User: What chemical problem does this site on the Flavobacteriia peptidase M15A C-terminal domain-containing protein pose for an 89-residue minibinder?

The target sequence is MPKKYKYFSENDFAKSKIILVPCSIKDMRPSTLERLDEAREYAGIPFKVTCGARSLEHELSKGRDGTTSHLVDHDKEILCKAVDLKLSNSSKRMIALRALLRAGFSRIGVYSWGLHVDDDENKPQNVMWYGGY

The starting binder is QEVIGYRAKVDKNFELRIYRVTAGGAELISDKKDEYEQVRLLAEKADKEELEDLIELLQDTQEDHPNISDEAQDKAVEMIDFAHELLDQ

Folding the sequences together gives this model.
Amino acid sequence: MPKKYKYFSENDFAKSKIILVPCSIKDMRPSTLERLDEAREYAGIPFKVTCGARSLEHELSKGRDGTTSHLVDHDKEILCKAVDLKLSNSSKRMIALRALLRAGFSRIGVYSWGLHVDDDENKPQNVMWYGGY
Amino acid sequence: QEVIGYRAKVDKNFELRIYRVTAGGAELISDKKDEYEQVRLLAEKADKEELEDLIELLQDTQEDHPNISDEAQDKAVEMIDFAHELLDQ
Repeated sequence: MPKKYKYFSENDFAKSKIILVPCSIKDMRPSTLERLDEAREYAGIPFKVTCGARSLEHELSKGRDGTTSHLVDHDKEILCKAVDLKLSNSSKRMIALRALLRAGFSRIGVYSWGLHVDDDENKPQNVMWYGGY
Repeated sequence: QEVIGYRAKVDKNFELRIYRVTAGGAELISDKKDEYEQVRLLAEKADKEELEDLIELLQDTQEDHPNISDEAQDKAVEMIDFAHELLDQ
């Protein structure tokens, strides 16, 4: 029984650009999506999700160790705590950033394509990094 | 043995290693190359998806280690930018 959010539905996640394994809104941690929904309300502009969950199988197939904040692993009850948002317009990126911070996200990656945001408690808090293009 | 693909690994200081993967395992092929040479090596040997995977790995590593030195962060950005440049060719 999927949780309902004001601004996000299956269509926002089923079309993730980084789809090597299909993503579903059910793979997202509900508290992370509630926070994102609140940020969307504050921002007053659409958030386009380009990456949500990545399965453990996907990560292992790429030679990775399964530590990404985007990880979903239902066998271990791990749900995705991160989204990548397409926001290549500078002004919209600033509007979204202010809204995400107001909603309580404290981990932000700034890129020319947009923003990475997560609320993963197991990683350094109150950080912002610049990732270039 | 038949090459299955190429894999990149990176440490928290953004030191990159490139491996050739076969059924028998993974062989380091980037020994003694600087990071610029290694990104180019991957772009020459691998497909576009594998080069995109490098970019994702580098960004995930930035996510995991946001408080690294400015020098290491600059290295990460330079590798990401160069990989994008090669993807556009």

Model: The site mixes arginines, lysines and nearby acids with aromatic rings and exposed backbone, so a binder must accommodate both charged and greasy surfaces. All structures and outcomes here are model predictions, and experiments might show otherwise.

User: Does Glu63Met cost the binder anything?

Model: Yes, predicted binding is lost. Glu63, in the binder's second helix, rests against target His116 and Trp129 while its backbone hydrogen-bonds to target Arg107. With methionine, no reliable bound structure emerges, suggesting this spot prefers a polar or acidic group.

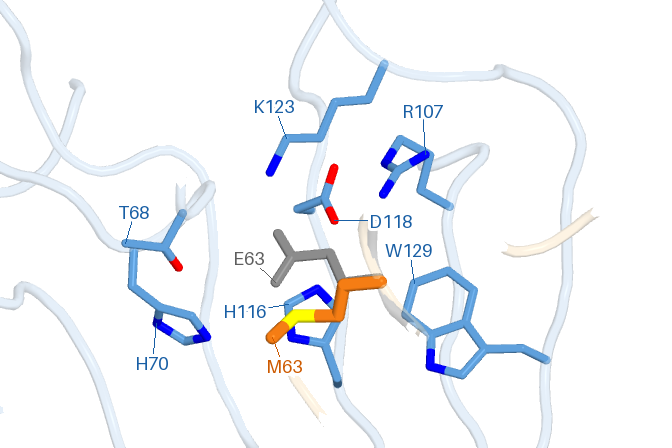
Glu63Met near target Arg107, His116 and Trp129, with the old side chain gray, the new orange and target residues blue. The close-ups each come from a single predicted structure, whose polar contacts are dashed; a bond that most other predictions lack is treated as absent in the text.

User: Up, down or flat: binding after Glu56Lys?

Model: Down, in the prediction. Glu56, on the same helix, forms salt bridges with target Arg54 and Arg64. Lysine leaves the binder's placement uncertain, plausibly because those arginines repel it.

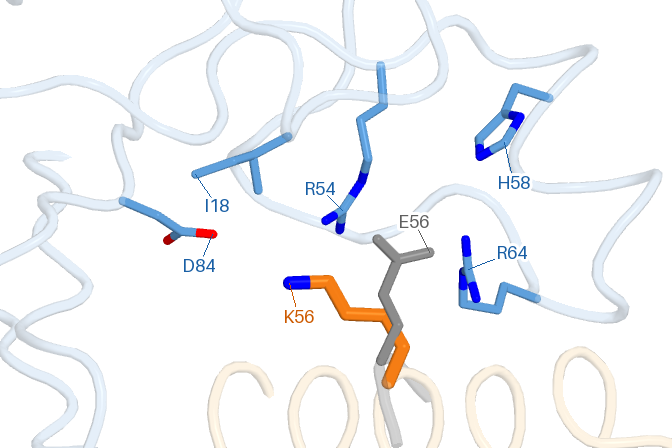
Glu56Lys near target Arg54 and Arg64.

User: If we introduce Glu56Tyr/Asp60Trp, should the binder improve?

Model: No, expect a large decline. Both original acids pair with target Arg54. Bulky rings remove those charges, and no dependable complex is predicted, though neither change can be blamed alone.

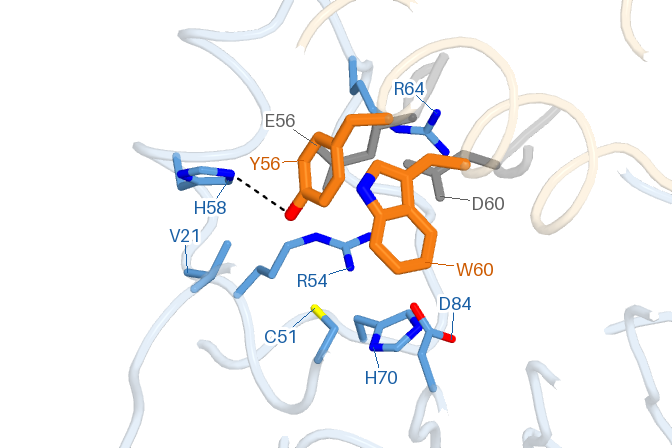
Glu56Tyr/Asp60Trp near target Arg54, Arg64 and His70.

User: Does Asp81Asn leave binding unchanged?

Model: No, predicted binding rises, making this the running best. Both side chains, in the binder's third helix, hydrogen-bond to the backbone of target Tyr133. The contacts don't explain the gain, though a neutral amide may suit the target's chain end better than an acid.

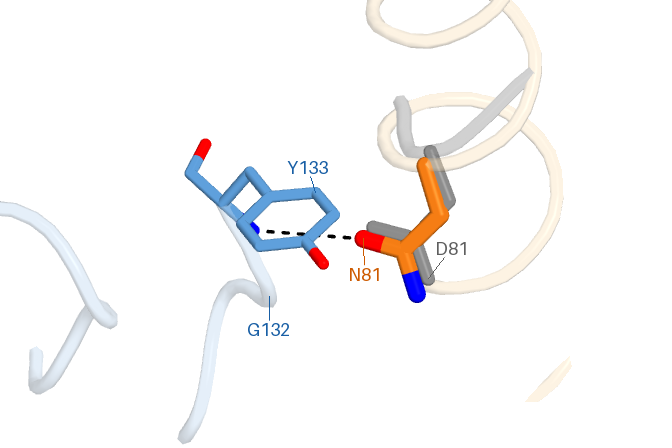
Asp81Asn beside target Gly132 and Tyr133.

User: Is binding worse or better with Glu56Arg/Leu57Ser/Pro66Ile/Asn67Thr?

Model: Far worse, as modelled, with no trustworthy placement. The variant puts positive charge by the target's arginines and removes the loop proline that nestles against target Pro124, Val127 and Trp129. Leu57 and Asn67 only graze the target. Any of these changes could contribute.

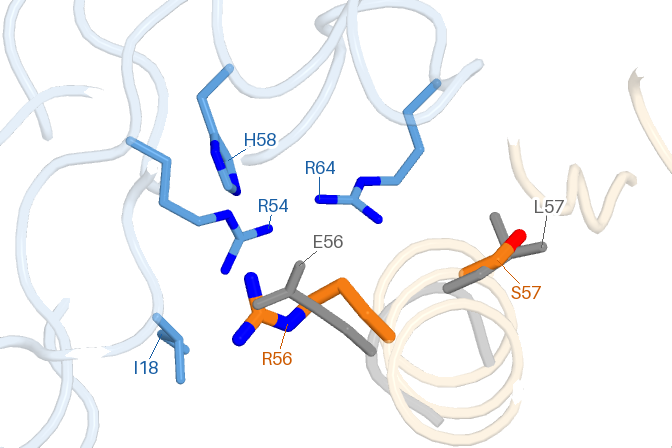
Glu56Arg/Leu57Ser near target Arg54 and Arg64.

User: Is Glu49Asp/Leu57Ile likely to be harmful?

Model: Yes, harm is predicted. Ile57 presses more closely on target Arg64, but the shorter Asp49 loses the salt bridge to target Lys62. Lost reach may be responsible, although the changes aren't separated.

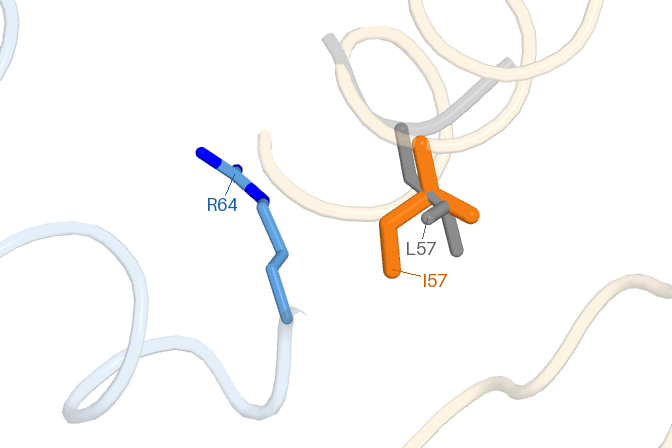
Leu57Ile beside target Arg64.

User: Does Asp47Ser cost anything?

Model: No, computed binding holds. Neither residue in this binder loop makes steady target contact, and the running best keeps aspartate.

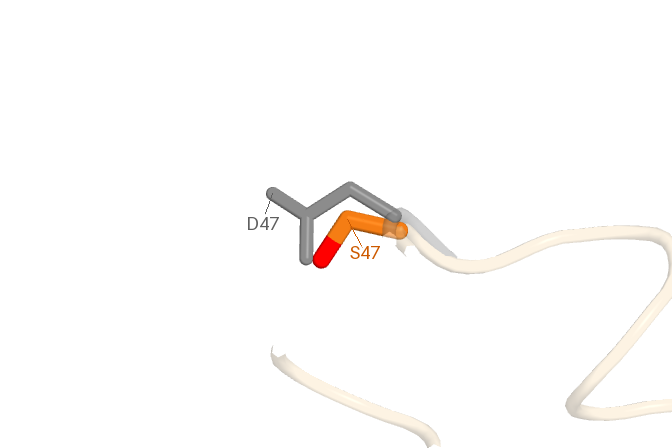
Asp47Ser, with no target residue close enough to draw.

User: Up, down or flat after Ile80Met?

Model: Up, by prediction, and it joins the running best. Isoleucine in the third helix brushes target Gly131 and Tyr133; methionine also reaches Tyr111 and Gly132, lightly. Its flexible, unbranched chain may follow this surface better. Binder Gln59 also gains a hydrogen bond to target Asp84, while binder Gln62 loses its packing on target Trp129.

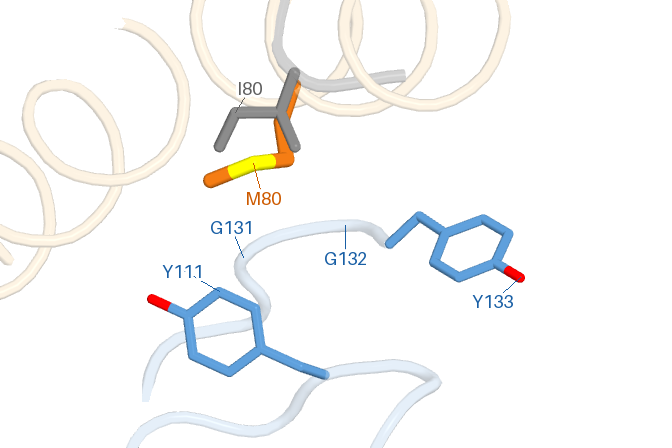
Ile80Met near target Tyr111, Gly131, Gly132 and Tyr133.

User: Should we expect improvement from Val77Ile?

Model: No, expect no meaningful change. Both residues lie against target Tyr130 from the third helix, so the extra carbon apparently adds little. Valine stays.

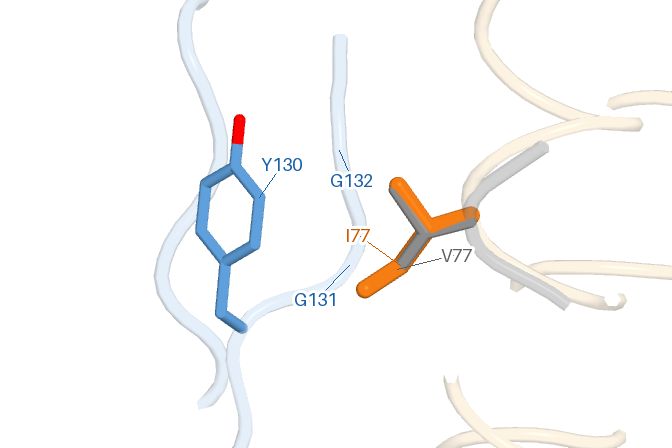
Val77Ile near target Tyr130 and Gly131.

User: Does Asp53His leave binding unchanged?

Model: No, predicted binding falls sharply. Histidine in the second helix still touches target Lys62, but loses aspartate's salt bridge to it and a backbone hydrogen bond to target Arg64. This basic patch seems to want an acid.

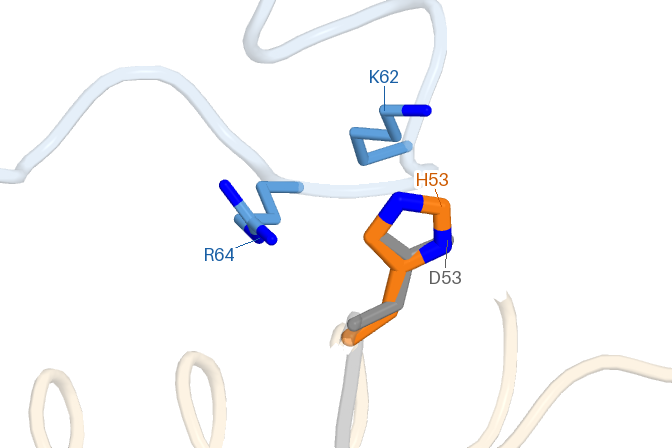
Asp53His near target Lys62 and Arg64.

User: Is binding worse or better with Glu56Asp?

Model: Neither; the prediction is about level, and glutamate stays. Aspartate merely grazes target Arg64, giving up both salt bridges. Given the lysine result, negative charge here may matter more than exact pairing.

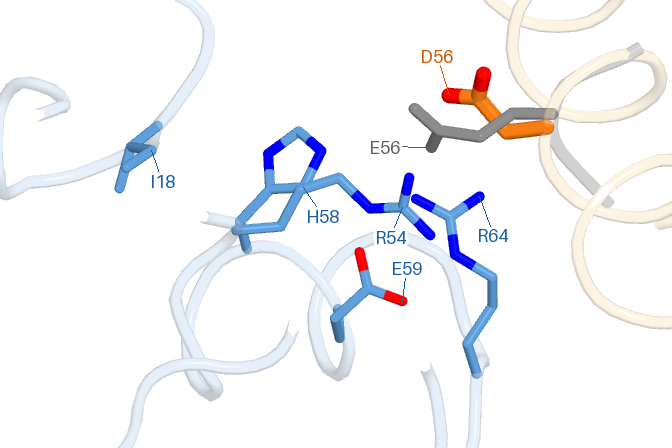
Glu56Asp near target Arg54, His58 and Arg64.

User: Is Ala26Glu/Lys45Leu likely to be harmful?

Model: No, it is predicted to help, and both enter the running best. Glu26, on the binder's third strand, gains a faint contact with target Gly63, while position 45 in the first helix remains out of contact. Binder Arg7 hydrogen-bonds to the backbone of target Ser61, and binder Gln62 returns to target Trp129. The benefit may be indirect and can't be assigned to either change.

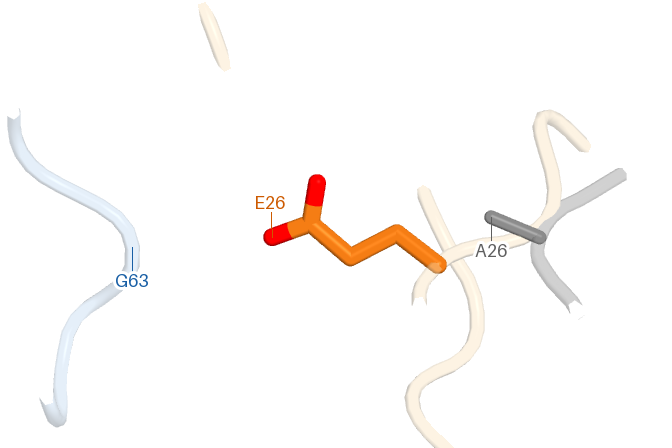
Ala26Glu near target Gly63.

User: Does Asp47Ser cost anything on this running best?

Model: No, modelled binding holds again. The loop position still has no lasting target contact, and aspartate remains.

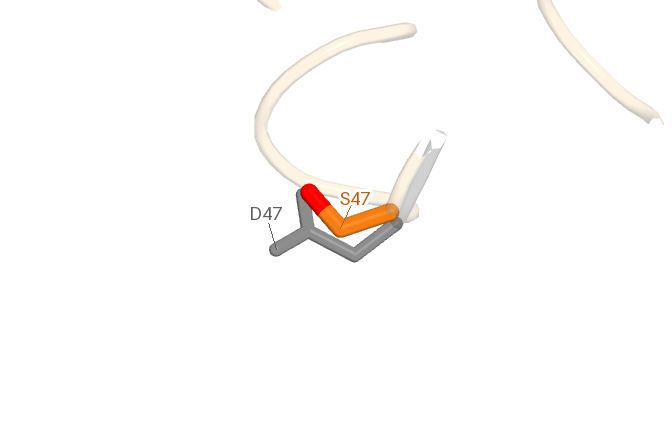
Asp47Ser, with no target residue near enough to show.

User: Up, down or flat after Ile55Met/Gln73Trp/Val77Asn/Met80Trp?

Model: Far down, as computed. Met55 loses a slight touch on target Tyr133. Trp73 adds packing on target Trp129, but Asn77 trades packing on target Tyr130 for a hydrogen bond to the Gly132 backbone, and Trp80 loses target Tyr111 and Gly131. Binder Gln62 and His84 also lose aromatic contacts. The large rings may disturb a close fit, but no single change is isolated.

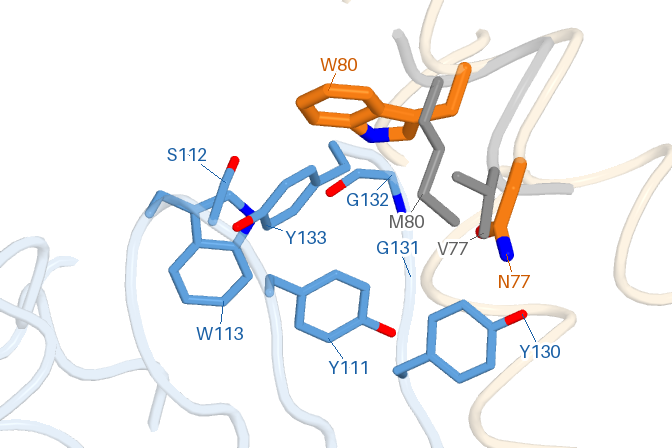
Val77Asn/Met80Trp near target Tyr111, Tyr130, Gly131 and Gly132.

User: Should Glu35His/Leu42Phe/Ile68Val/Asp74Gln improve the binder?

Model: Yes, improvement is expected, and this becomes the running best. None of these positions, spread over the first helix, a loop and the third helix, steadily touches the target before or after. Contacts therefore offer no explanation; altered folding or overall charge is only a guess.

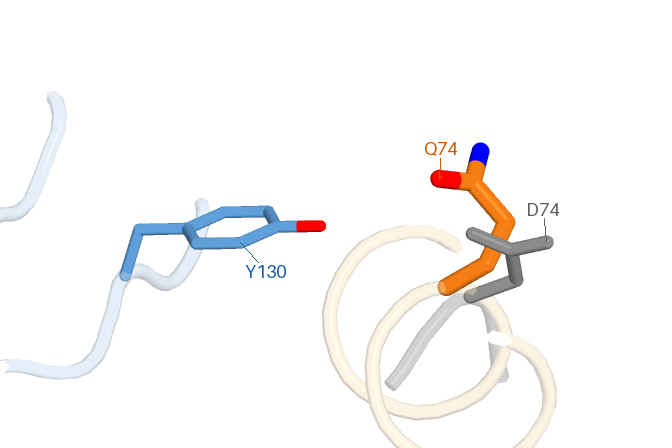
Asp74Gln near target Tyr130.

User: Does Ile4Leu leave binding unchanged?

Model: Yes, essentially unchanged in the prediction. It exchanges similar hydrophobic side chains in the first strand, off the interface, and isn't kept.

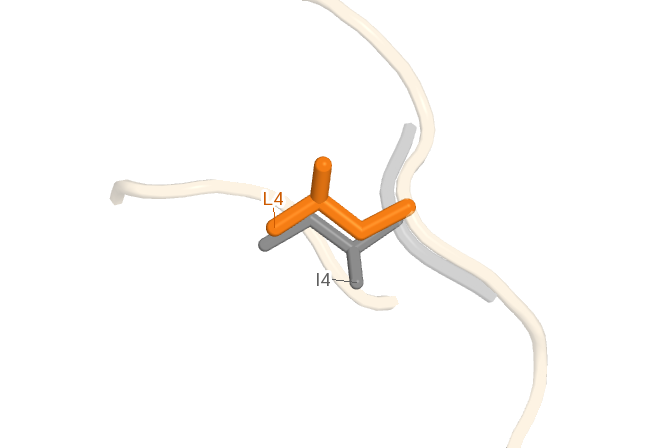
Ile4Leu, with no target residue within drawing range.

User: Is binding worse or better with Glu15Asn?

Model: Neither, as modelled. This second-strand position has no steady target partner, so its charge seems dispensable. Glutamate stays.

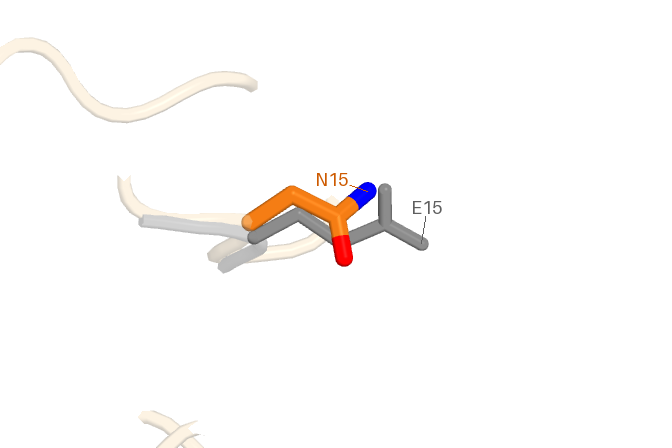
Glu15Asn, with no target residue close enough to draw.

User: Is Tyr36Arg/Gln38Gly likely to be harmful?

Model: No, it is predicted to be neutral and isn't adopted. Both first-helix positions stay off the interface.

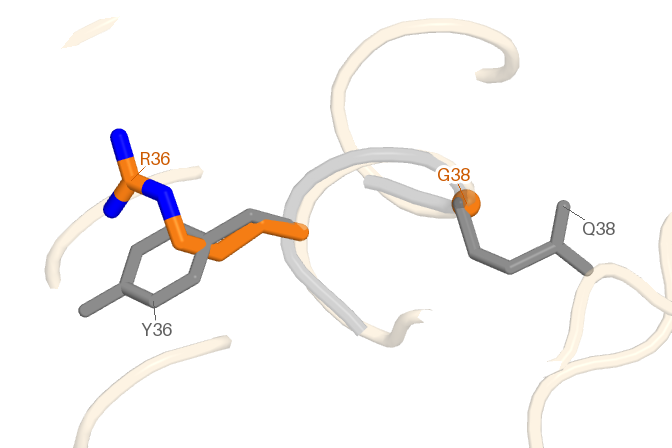
Tyr36Arg/Gln38Gly, with no target residue near enough to show.

User: Does Gln38Gly alone cost anything?

Model: No, predicted binding holds. Glycine can weaken a helix, but no target contact is at stake here. The running best keeps glutamine.

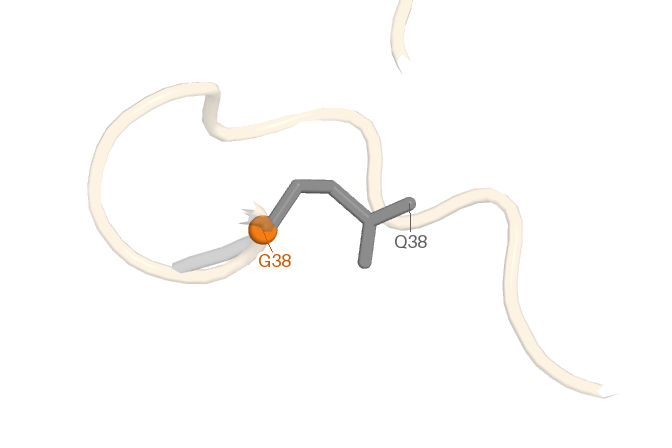
Gln38Gly, with no target residue within drawing range.

User: Which design is best overall?

Model: The one carrying Ala26Glu/Glu35His/Leu42Phe/Lys45Leu/Ile68Val/Asp74Gln/Ile80Met/Asp81Asn. It is predicted to bind far better than the start, with a confidently modelled interface.

Its sequence is QEVIGYRAKVDKNFELRIYRVTAGGEELISDKKDHYEQVRLFAELADKEELEDLIELLQDTQEDHPNVSDEAQQKAVEMMNFAHELLDQ

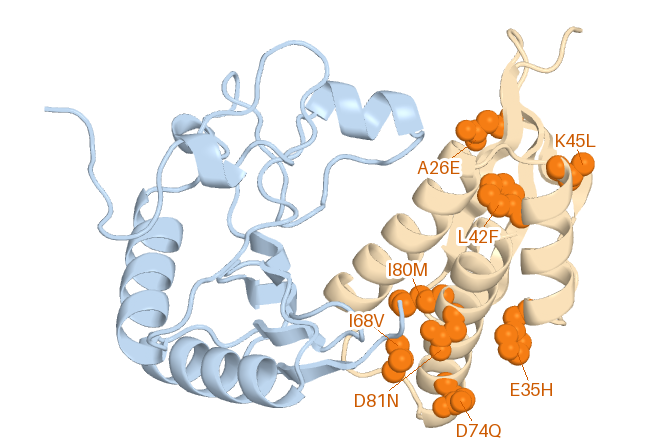
The final complex, with the target pale blue, the binder pale orange and side chains that differ from the start as orange spheres.

User: What does this target want from a binder?

Model: The predictions favor an acidic second helix: binder Glu49 and Asp53 facing target Lys62, Glu56 and Asp60 facing its arginines, and Asp64 facing its Lys123. Position 56 accepts either acid. Binder Glu63 is favored against target His116 and Trp129, with Gln59, Gln62 and Pro66 also covering the target's aromatic rings, though these three are never changed alone.

On the binder's third helix, the predictions favor valine or isoleucine at 77, flexible methionine at 80 and neutral asparagine at 81, lying along the target's tail from Tyr130 to Tyr133.

They disfavor lysine at 56, histidine at 53 and methionine at 63. Shortening Glu49 and placing large rings at 56, 60, 73 or 80 also look risky, though that evidence comes only from combined changes.